Fitting an antibody to a HicB-like antitoxin

An acidic surface with oily patches poses a chemical problem. Its carboxylates and exposed backbone need partners to replace the water they lose on binding, while its hydrophobic side chains need a close fit. The target here, a HicB-like antitoxin domain-containing protein from Exiguobacterium, offered such a surface to an antibody Fv. Every structure and shift in binding below was computed, and none was measured.

Target sequence: MQKFKYYAVITPDLEDGGFLVRFPDLENVYTEGETLLESVKHAEEVLESMLEVMIDYNDEFSPPSPVSEITIAEGESLVAVEVNVTPKGTTGDFRR

Starting antibody: VH: QVHLVQSGAEVKKPGASVKVSCKASGYTFTDGYLHWVRQAPGQRLEWMGWINLKNGNTRYSQKFQDRVTITRDTSASTAYMELSSLRSEDTAVYYCALEYFDPGGRLKVIWGQGTMVTVSS VL: DIVMTQSPDSLAVSLGERATINCKSSQNLSKSLAALIPLAWYQQKPGQPPKLLFYWASRRQSGVPDRFSGSGSGTDFTLTISSLQAEDVAVYYCHQQYYNVMTFGGGTKVEIK

Modelled complex:
């Protein structure tokens, strides 16, 4: 089991309502929610599932940026997201 | 409005290198991805790689990783693609494409006009 | 790499009729129920750069006419033009951007019959 912590940026959808979630350090990891709290929950789910996939495929991914390097626009929220990931290979059978 | 203007057409000999520039106006290189995509005459679009504008990290298509270098100059809002060891098969239109989120959280992809690179002896 | 397969390669449709373009990925693009699907559709007219129509499979880009729709999940995706207009003659590409693997389909040329 390995702990990961990344910052997510949550942006209100001014046209359709709800919130969009992106991870500045992880390309193509996106989710959404109807409320801010739901968006944080979905951010945890998508972060865990995508890290599991990248680790299982032995793919490279950027380390988390310190909070001082992350820029957000007016109205956006910055949230720390922490997940635990247990890669399949950590049980002694590592797959590529 | 965000616009991308690419450098002009180039004619090169086999074995040479080409460096194509892509200048953005109306966008500051602090977030988003800048992609390079080529299209040989009559052929499909072919992704070459991207650069993360926040941190400078790059990813290249396996086909091009030995010959392509993508860079950025944040102060000039300009990205570059350099392709080395050119062959006649590299004759194509080369596009840059900027992927970013607008203030309303909408994904945008803006394309440059394209740069024709012709490789012939 | 994820392979994107479009069908048909070309399609001739009468004005006002429905055009349907299919795209199939070699891997499931919907691995997380919360994740937005990294599938896009582009239109390219002769001599022009591509234009984004849809992202996240079905999210319409602003300025795209209502006659266009994008749908699908998993491995199977569809772009539909409900009533073909003359200005819709173009090549259409699907594009996937699943973590660090980015590929275009082979394109579907749409013509007036």
């Amino acid at each position: 089991m390995q702990k990961f912590k990344y910052y997510a940026v949550i942006t209100p959808d001014l046209e359709d309502g709800g919130f969009l979630v992106r991870f500045p350090d992880l390309e193509n990891v996106y989710t959404e929610g109807e409320t801010l709290l739901e968006s944080v929950k979905h951010a945890e789910e998508v972060l865990e599932s995508m890290l599991e996939v990248m680790i299982d495929y032995n793919d490279e991914f950027s380390p988390p940026s310190p909070v001082s390097e992350i820029t957000i626009a007016e109205g956006e929220s910055l949230v720390a997201v922490e997940v635990n990931v247990t890669p399949k290979g950590t049980t002694g059978d590592f797959r590529r | 409005q965000v616009h991308l203007v690419q450098s002009g057409a180039e004619v090169k000999k086999p074995g040479a290198s080409v460096k194509v520039s892509c200048k953005a106006s109306g966008y500051t290189f602090t977030d988003g991805y800048l992609h390079w995509v080529r299209q040989a005459p009559g052929q499909r679009l072919e992704w070459m790689g991207w650069i993360n504008l926040k941190n400078g990290n790059t990813r290249y298509s396996q086909k091009f990783q030995d010959r392509v270098t993508i860079t950025r100059d944040t102060s000039a809002s300009t990205a570059y693609m350099e392709l080395s060891s050119l062959r006649s098969e590299d004759t194509a239109v080369y596009y840059c494409a900027l992927e970013y989120f607008d203030p309303g959280g909408r994904l945008k992809v803006i394309w440059g006009q394209g740069t024709m690179v012709t490789v012939s002896s | 790499d994820i392979v994107m397969t479009q069908s048909p390669d070309s399609l001739a449709v009468s004005l006002g009729e429905r055009a349907t373009i299919n795209c199939k990925s070699s891997q499931n693009l919907s691995k997380s129920l919360a994740a937005l699907i990294p599938l896009a559709w582009y239109q390219q007219k002769p001599g022009q750069p591509p234009k984004l129509l849809f992202y996240w499979a079905s999210r319409r880009q602003s300025g795209v006419p209502d006659r266009f729709s994008g749908s699908g999940s998993g491995t199977d995706f569809t772009l539909t033009i409900s009533s073909l207009q003359a200005e819709d003659v173009a090549v259409y590409y699907c594009h996937q951007q699943y973590y660090n693997v980015m590929t275009f389909g082979g394109g579907t040329k749409v013509e007036i019959k």

HC and LC mark the antibody's heavy and light chains, and residues with neither label belong to the target. Numbering is sequential along each chain.

At the start, HC CDR3 paired with acidic D13, E15 and D16, while HC CDR2 lay by P24 and D25. LC CDR1 ran along the Y30–E32 strand and a neighboring helix, and LC CDR3 covered M50, V53 and Y57.

1. LC L36A left predicted binding essentially unchanged. The leucine had made a backbone-to-backbone hydrogen bond with Y30 and rested against Y30, T31 and E32. Alanine kept the bond and the Y30 contact but gave up the other two. New salt bridges from LC R59 to D13 and D16 may have compensated. The starting design stayed in place.

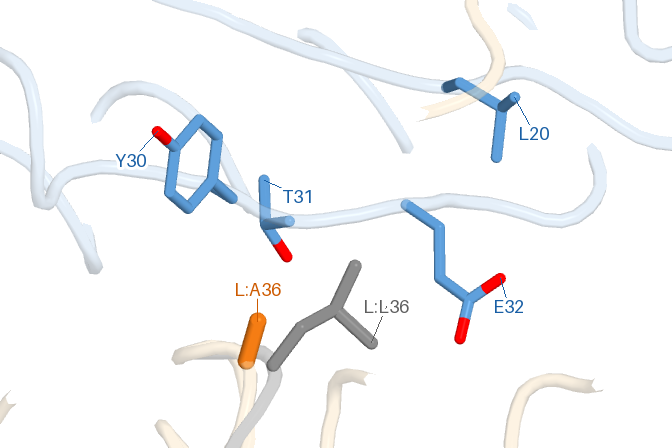
LC L36A beside L20, Y30, T31 and E32, with the old side chain gray, the new one orange and the target's residues blue. Here and below, any dashes link polar atoms that lie close in one sampled model; the text follows the consensus of the predictions, so the two can differ.

2. HC G104Y + LC Q97S lowered predicted affinity. The glycine had grazed T11, P12 and D13, and the glutamine had packed against N28 with hydrogen bonds from both side chain and backbone. The mutant could not be placed reliably, so crowding by tyrosine and serine's shorter reach are only possible explanations.

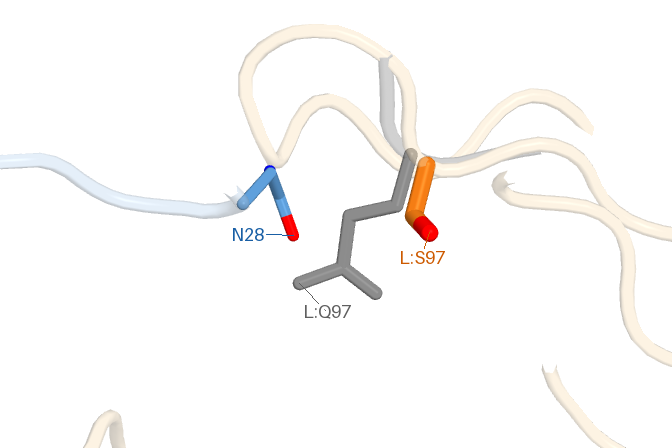
LC Q97S near N28, with the mutant laid onto the earlier pose.

3. With HC D31N + HC Y33I + HC E99P + HC P103A, predicted binding was about the same. HC 31 lost its charge and its salt bridge to R22, HC 33 left E27, and faint contacts at the other two positions disappeared. The antibody shifted, breaking the LC backbone bonds to Y30 and T31, while LC R59 gained bridges to D13 and D16. Losses and gains perhaps balanced, and the mutant was set aside.

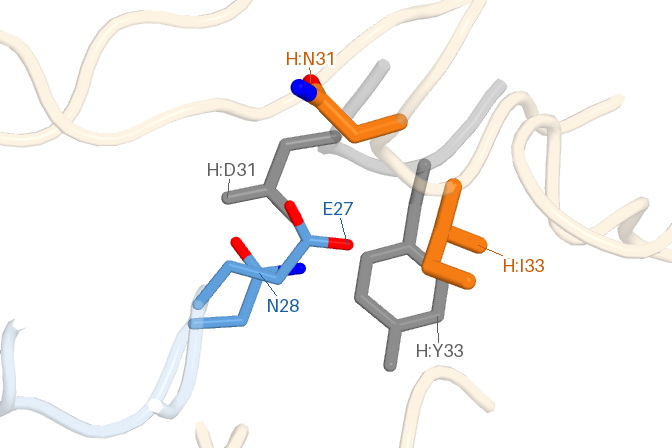
HC Y33I and HC D31N near E27 and N28, with the old antibody laid onto the new pose.

4. HC F101W made no real difference to predicted affinity. Phenylalanine had lain against R22 and Y30, whereas the larger tryptophan touched only Y30. The pose moved, trading the LC backbone bonds to Y30 and T31 for contacts that included an HC N52 hydrogen bond to E27. The extra ring area apparently bought nothing, and phenylalanine stayed.

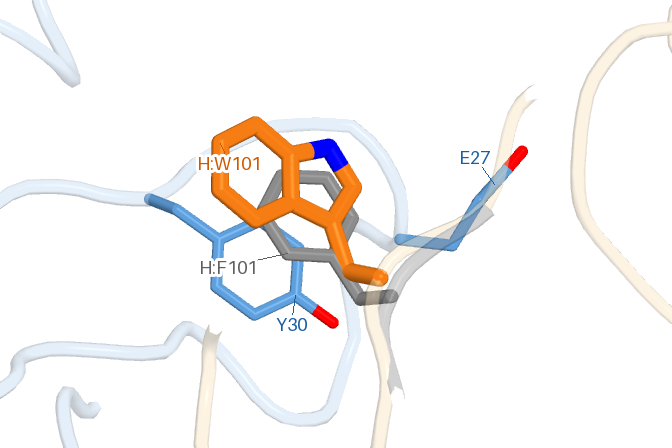
HC F101W near E27 and Y30, with the old antibody laid onto the new pose.

5. Predicted binding fell sharply with HC R59I + HC G104Q + LC A34M + LC L36T. The two HC residues had only brushed the target, but LC A34 and LC L36 had held the strand through backbone bonds, with LC A34 also against H42 and E45. Disturbing that region may have been costly, though with no trustworthy pose the loss could not be traced to one change.

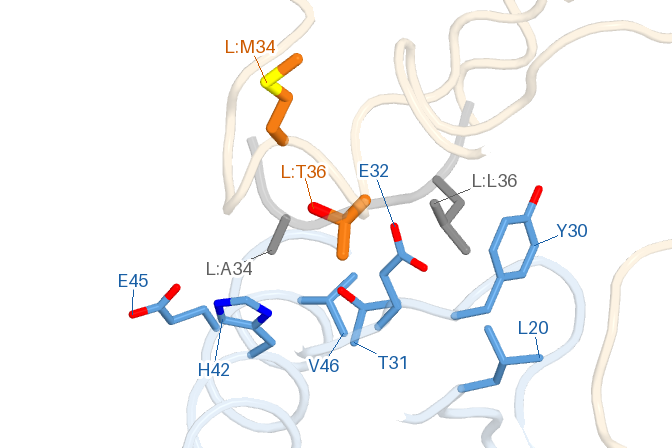
LC L36T and LC A34M among L20, Y30, T31, E32, H42, E45 and V46.

6. HC N52K + HC N57R + HC G105S + LC S32N left predicted affinity level. All four positions had been marginal contacts. Now the lysine bonded to the P24 backbone, the arginine bonded to S62, the serine packed against T11 and L20, and the asparagine bonded to S49 and the E45 backbone. Such polar contacts may merely replace bonds to water, and these changes were not kept.

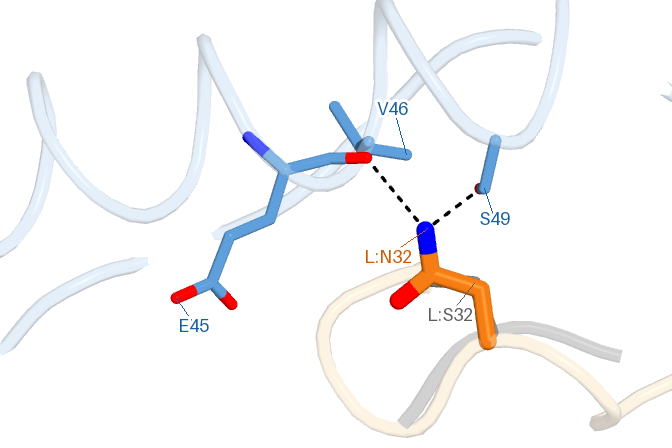
LC S32N beside E45, V46 and S49.

7. HC K54N improved predicted binding. Lysine had looked well suited, with packing on P24, a salt bridge to D25 and a hydrogen bond to S65. Asparagine bonded to the E69 backbone instead, and neighboring HC N55 took over D25, although LC Q97 lost a bond to N28. A short neutral amide may have let this loop settle better than a long, flexible cation did. This became the best design so far.

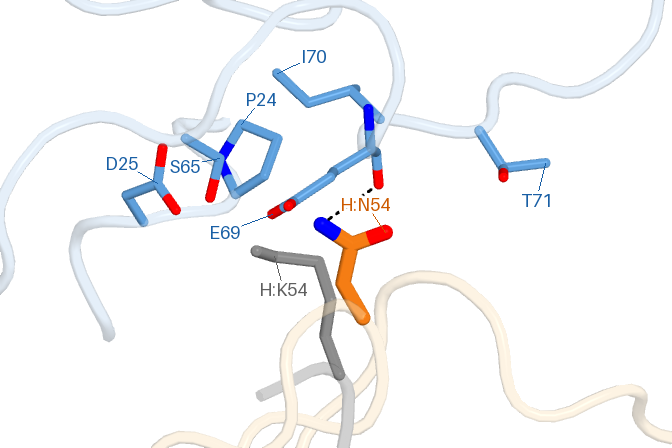
HC K54N among P24, D25, S65, E69, I70 and T71.

8. HC N54A + LC S32F + LC L36T + LC Y99P reduced predicted binding. The antibody adopted a different pose, without the hydrogen bonds from HC 54 to E69, LC 32 to S49 and LC 36 to Y30. Threonine packed only against T31, and proline found Y57. The missing bonds plausibly outweighed that gain, and the mutant was dropped.

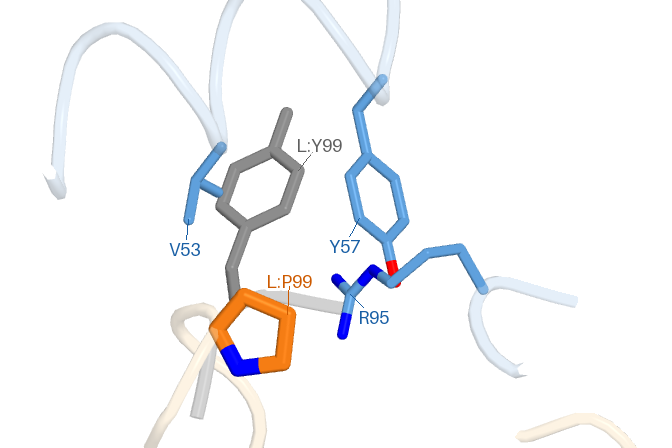
LC Y99P near V53, Y57 and R95, with the old antibody laid onto the new pose.

9. Predicted affinity held steady with HC G105Q. Where glycine had skimmed T11, P12 and L20, glutamine packed against L20 and R22 and hydrogen-bonded to R22. However, the pose shifted, costing HC D31 its bridge to R22 and two HC residues their bonds to the P24 backbone. It looked like an even exchange, so glycine remained.

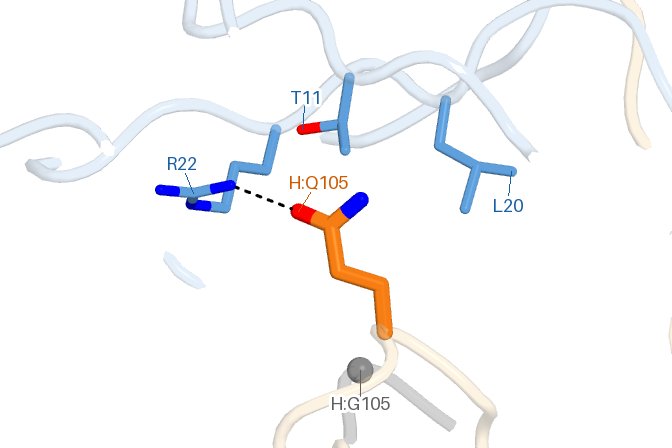
HC G105Q beside T11, L20 and R22, with the old antibody laid onto the new pose.

10. HC Y33D + HC N55G + HC G56R + LC Y99T gave much lower predicted affinity. HC Y33 had bonded to the backbone of P24 and E27, and HC N55 to D25 and S65, while the other two made little or no contact. No dependable pose emerged. Removing those partners and putting a carboxylate near E27 were plausible causes.

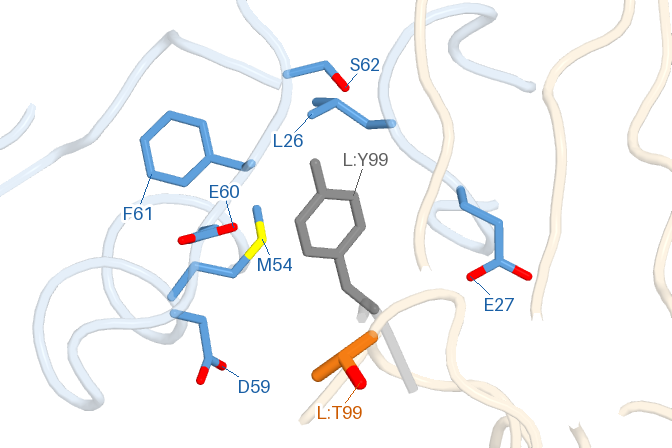
LC Y99T near L26, E27, M54 and D59–S62, with the mutant laid onto the earlier pose.

11. LC Y99F + LC N100E also cut predicted binding heavily. In the best design so far, the tyrosine only grazed M54, and the asparagine sat loosely by D59 and E60. Glutamate might have been repelled by those two acids, but the mutant's placement was uncertain, and the missing tyrosine hydroxyl could also have mattered.

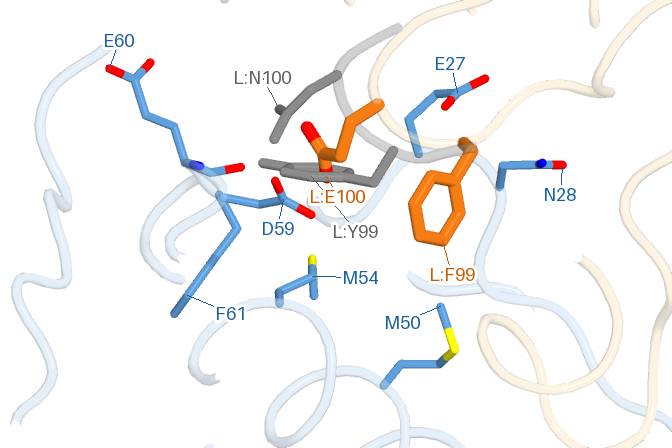
LC Y99F and LC N100E near E27, N28, M50, M54 and D59–F61, with the mutant laid onto the earlier pose.

12. For HC R59F + HC R106V + LC L36M + LC Y98L, predicted affinity was far lower. HC R106 had bridged D13, E15 and D16, which valine cannot do, and HC R59 had supplied positive charge near E60. The changes also replaced the leucine on the strand and the ring covering M50 and V53. Lost charge pairing was a reasonable suspect, but no credible pose was available to check.

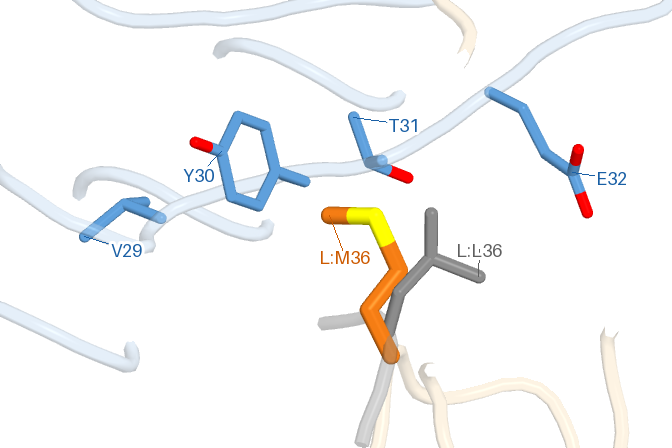
LC L36M beside V29, Y30, T31 and E32, with the mutant laid onto the earlier pose.

13. HC G105A + LC A34L raised predicted affinity. Alanine turned glycine's glancing contacts into packing against T11, D13 and L20. Leucine kept the backbone bond to T31 and reached H42, E45 and V46 on the helix. Both seemed to fill space with nonpolar atoms, though their separate shares were unknown. The pair joined HC K54N in the best design so far.

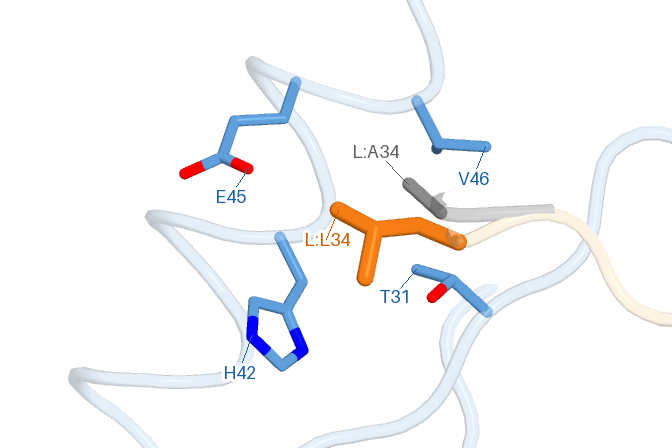
LC A34L beside T31, H42, E45 and V46.

14. With LC L36H + LC N100R, predicted binding was greatly reduced. Histidine retained all of leucine's contacts on the strand, and arginine gained a salt bridge, packing and a backbone hydrogen bond with E60. These contacts did not explain the result, although burying polar groups can carry a hidden cost. Neither change was kept.

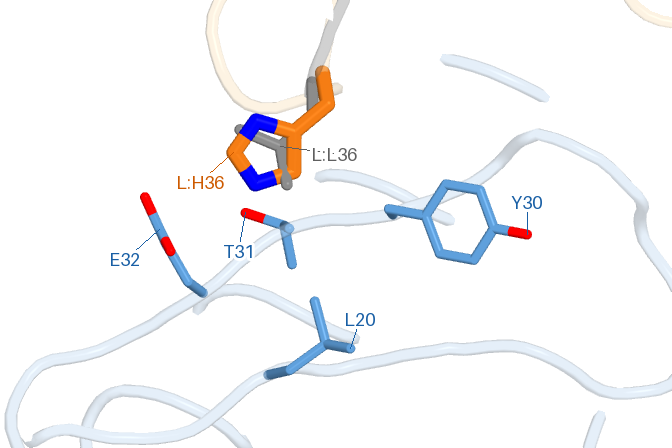
LC L36H beside L20, Y30, T31 and E32.

15. HC D31T + HC N54K + LC L34A + LC L36N lowered predicted affinity. Two of these reversed earlier changes, and the antibody took a different pose. Threonine lost the R22 salt bridge, the restored lysine paired with E27, and alanine gave up V46 and the T31 backbone bond. Asparagine bonded to Y30 and T31 in place of the backbone-to-backbone link. The new polar contacts apparently could not make up for the old fit, and the mutant was discarded.

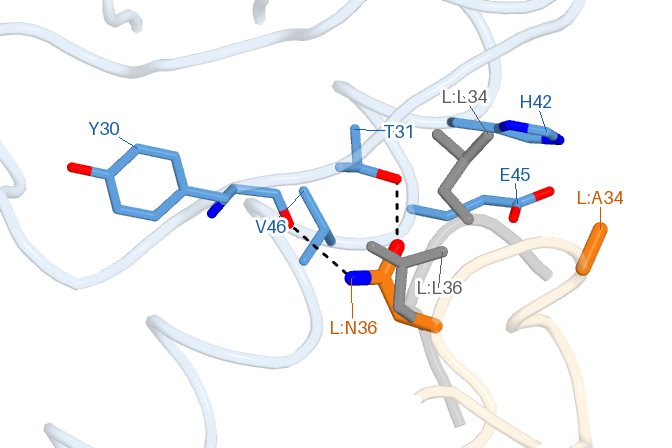
LC L36N and LC L34A near Y30, T31, H42, E45 and V46, with the old antibody laid onto the new pose.

16. Predicted binding improved with HC F29L + LC K31L + LC S32A + LC A35G. LC 31 lost its V53 contact and its hydrogen bond to Y57 but still packed against that ring. LC 32 exchanged a bond to S49 for packing on M50, which LC 35 vacated, and the LC L33 backbone picked up S49. HC 29 made no lasting contact before or after. A less polar loop may have suited this hydrophobic helix face, and all four changes were kept.

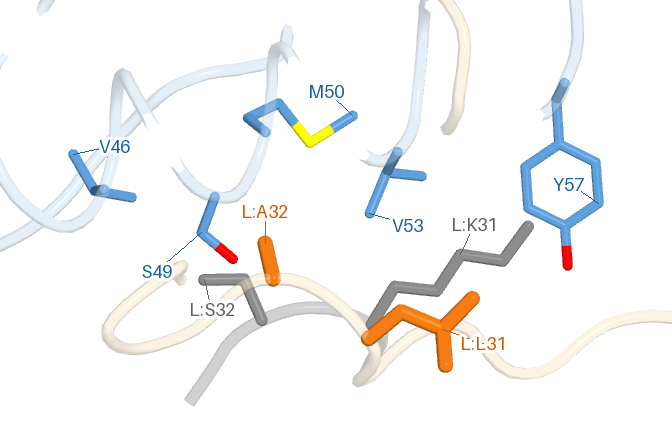
LC K31L and LC S32A along V46, S49, M50, V53 and Y57.

That mutant was the best overall, with far higher predicted affinity than the start and a confidently modelled interface. It carried HC F29L + HC K54N + HC G105A + LC K31L + LC S32A + LC A34L + LC A35G.

Final antibody: VH: QVHLVQSGAEVKKPGASVKVSCKASGYTLTDGYLHWVRQAPGQRLEWMGWINLNNGNTRYSQKFQDRVTITRDTSASTAYMELSSLRSEDTAVYYCALEYFDPGARLKVIWGQGTMVTVSS VL: DIVMTQSPDSLAVSLGERATINCKSSQNLSLALLGLIPLAWYQQKPGQPPKLLFYWASRRQSGVPDRFSGSGSGTDFTLTISSLQAEDVAVYYCHQQYYNVMTFGGGTKVEIK

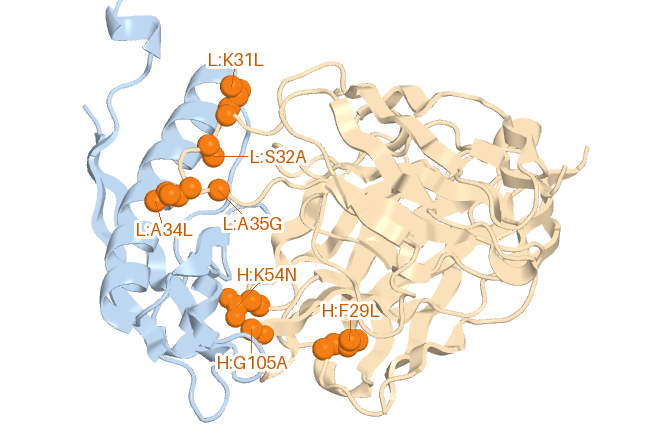
The final complex, with the target pale blue, the antibody pale orange and side chains that differ from the start as orange spheres.

The predictions favor nonpolar cover for the target's helix: leucine at LC 31 and LC 34, alanine at LC 32, and tyrosines at LC 98 and LC 99 over M50, V53 and Y57. On the strand, the best design used backbone bonds from LC L34 and LC L36, with HC F101 and LC W56 against L20 and Y30 and a small alanine at HC 105 nearby. They favor neutral amides along the P24–D25 loop, with asparagine over lysine at HC 54 the only gain traced to a single change. Salt bridges persisted from HC R106 to D13, E15 and D16, from LC R59 to E32 and from HC D31 to R22.

The predictions argue against acids at HC 33 or LC 100, removing HC R106, enlarging HC G104 and putting polar side chains at LC 36, although each was tested only alongside other changes. Extra hydrogen bonds and salt bridges were no guarantee of higher predicted affinity on this surface.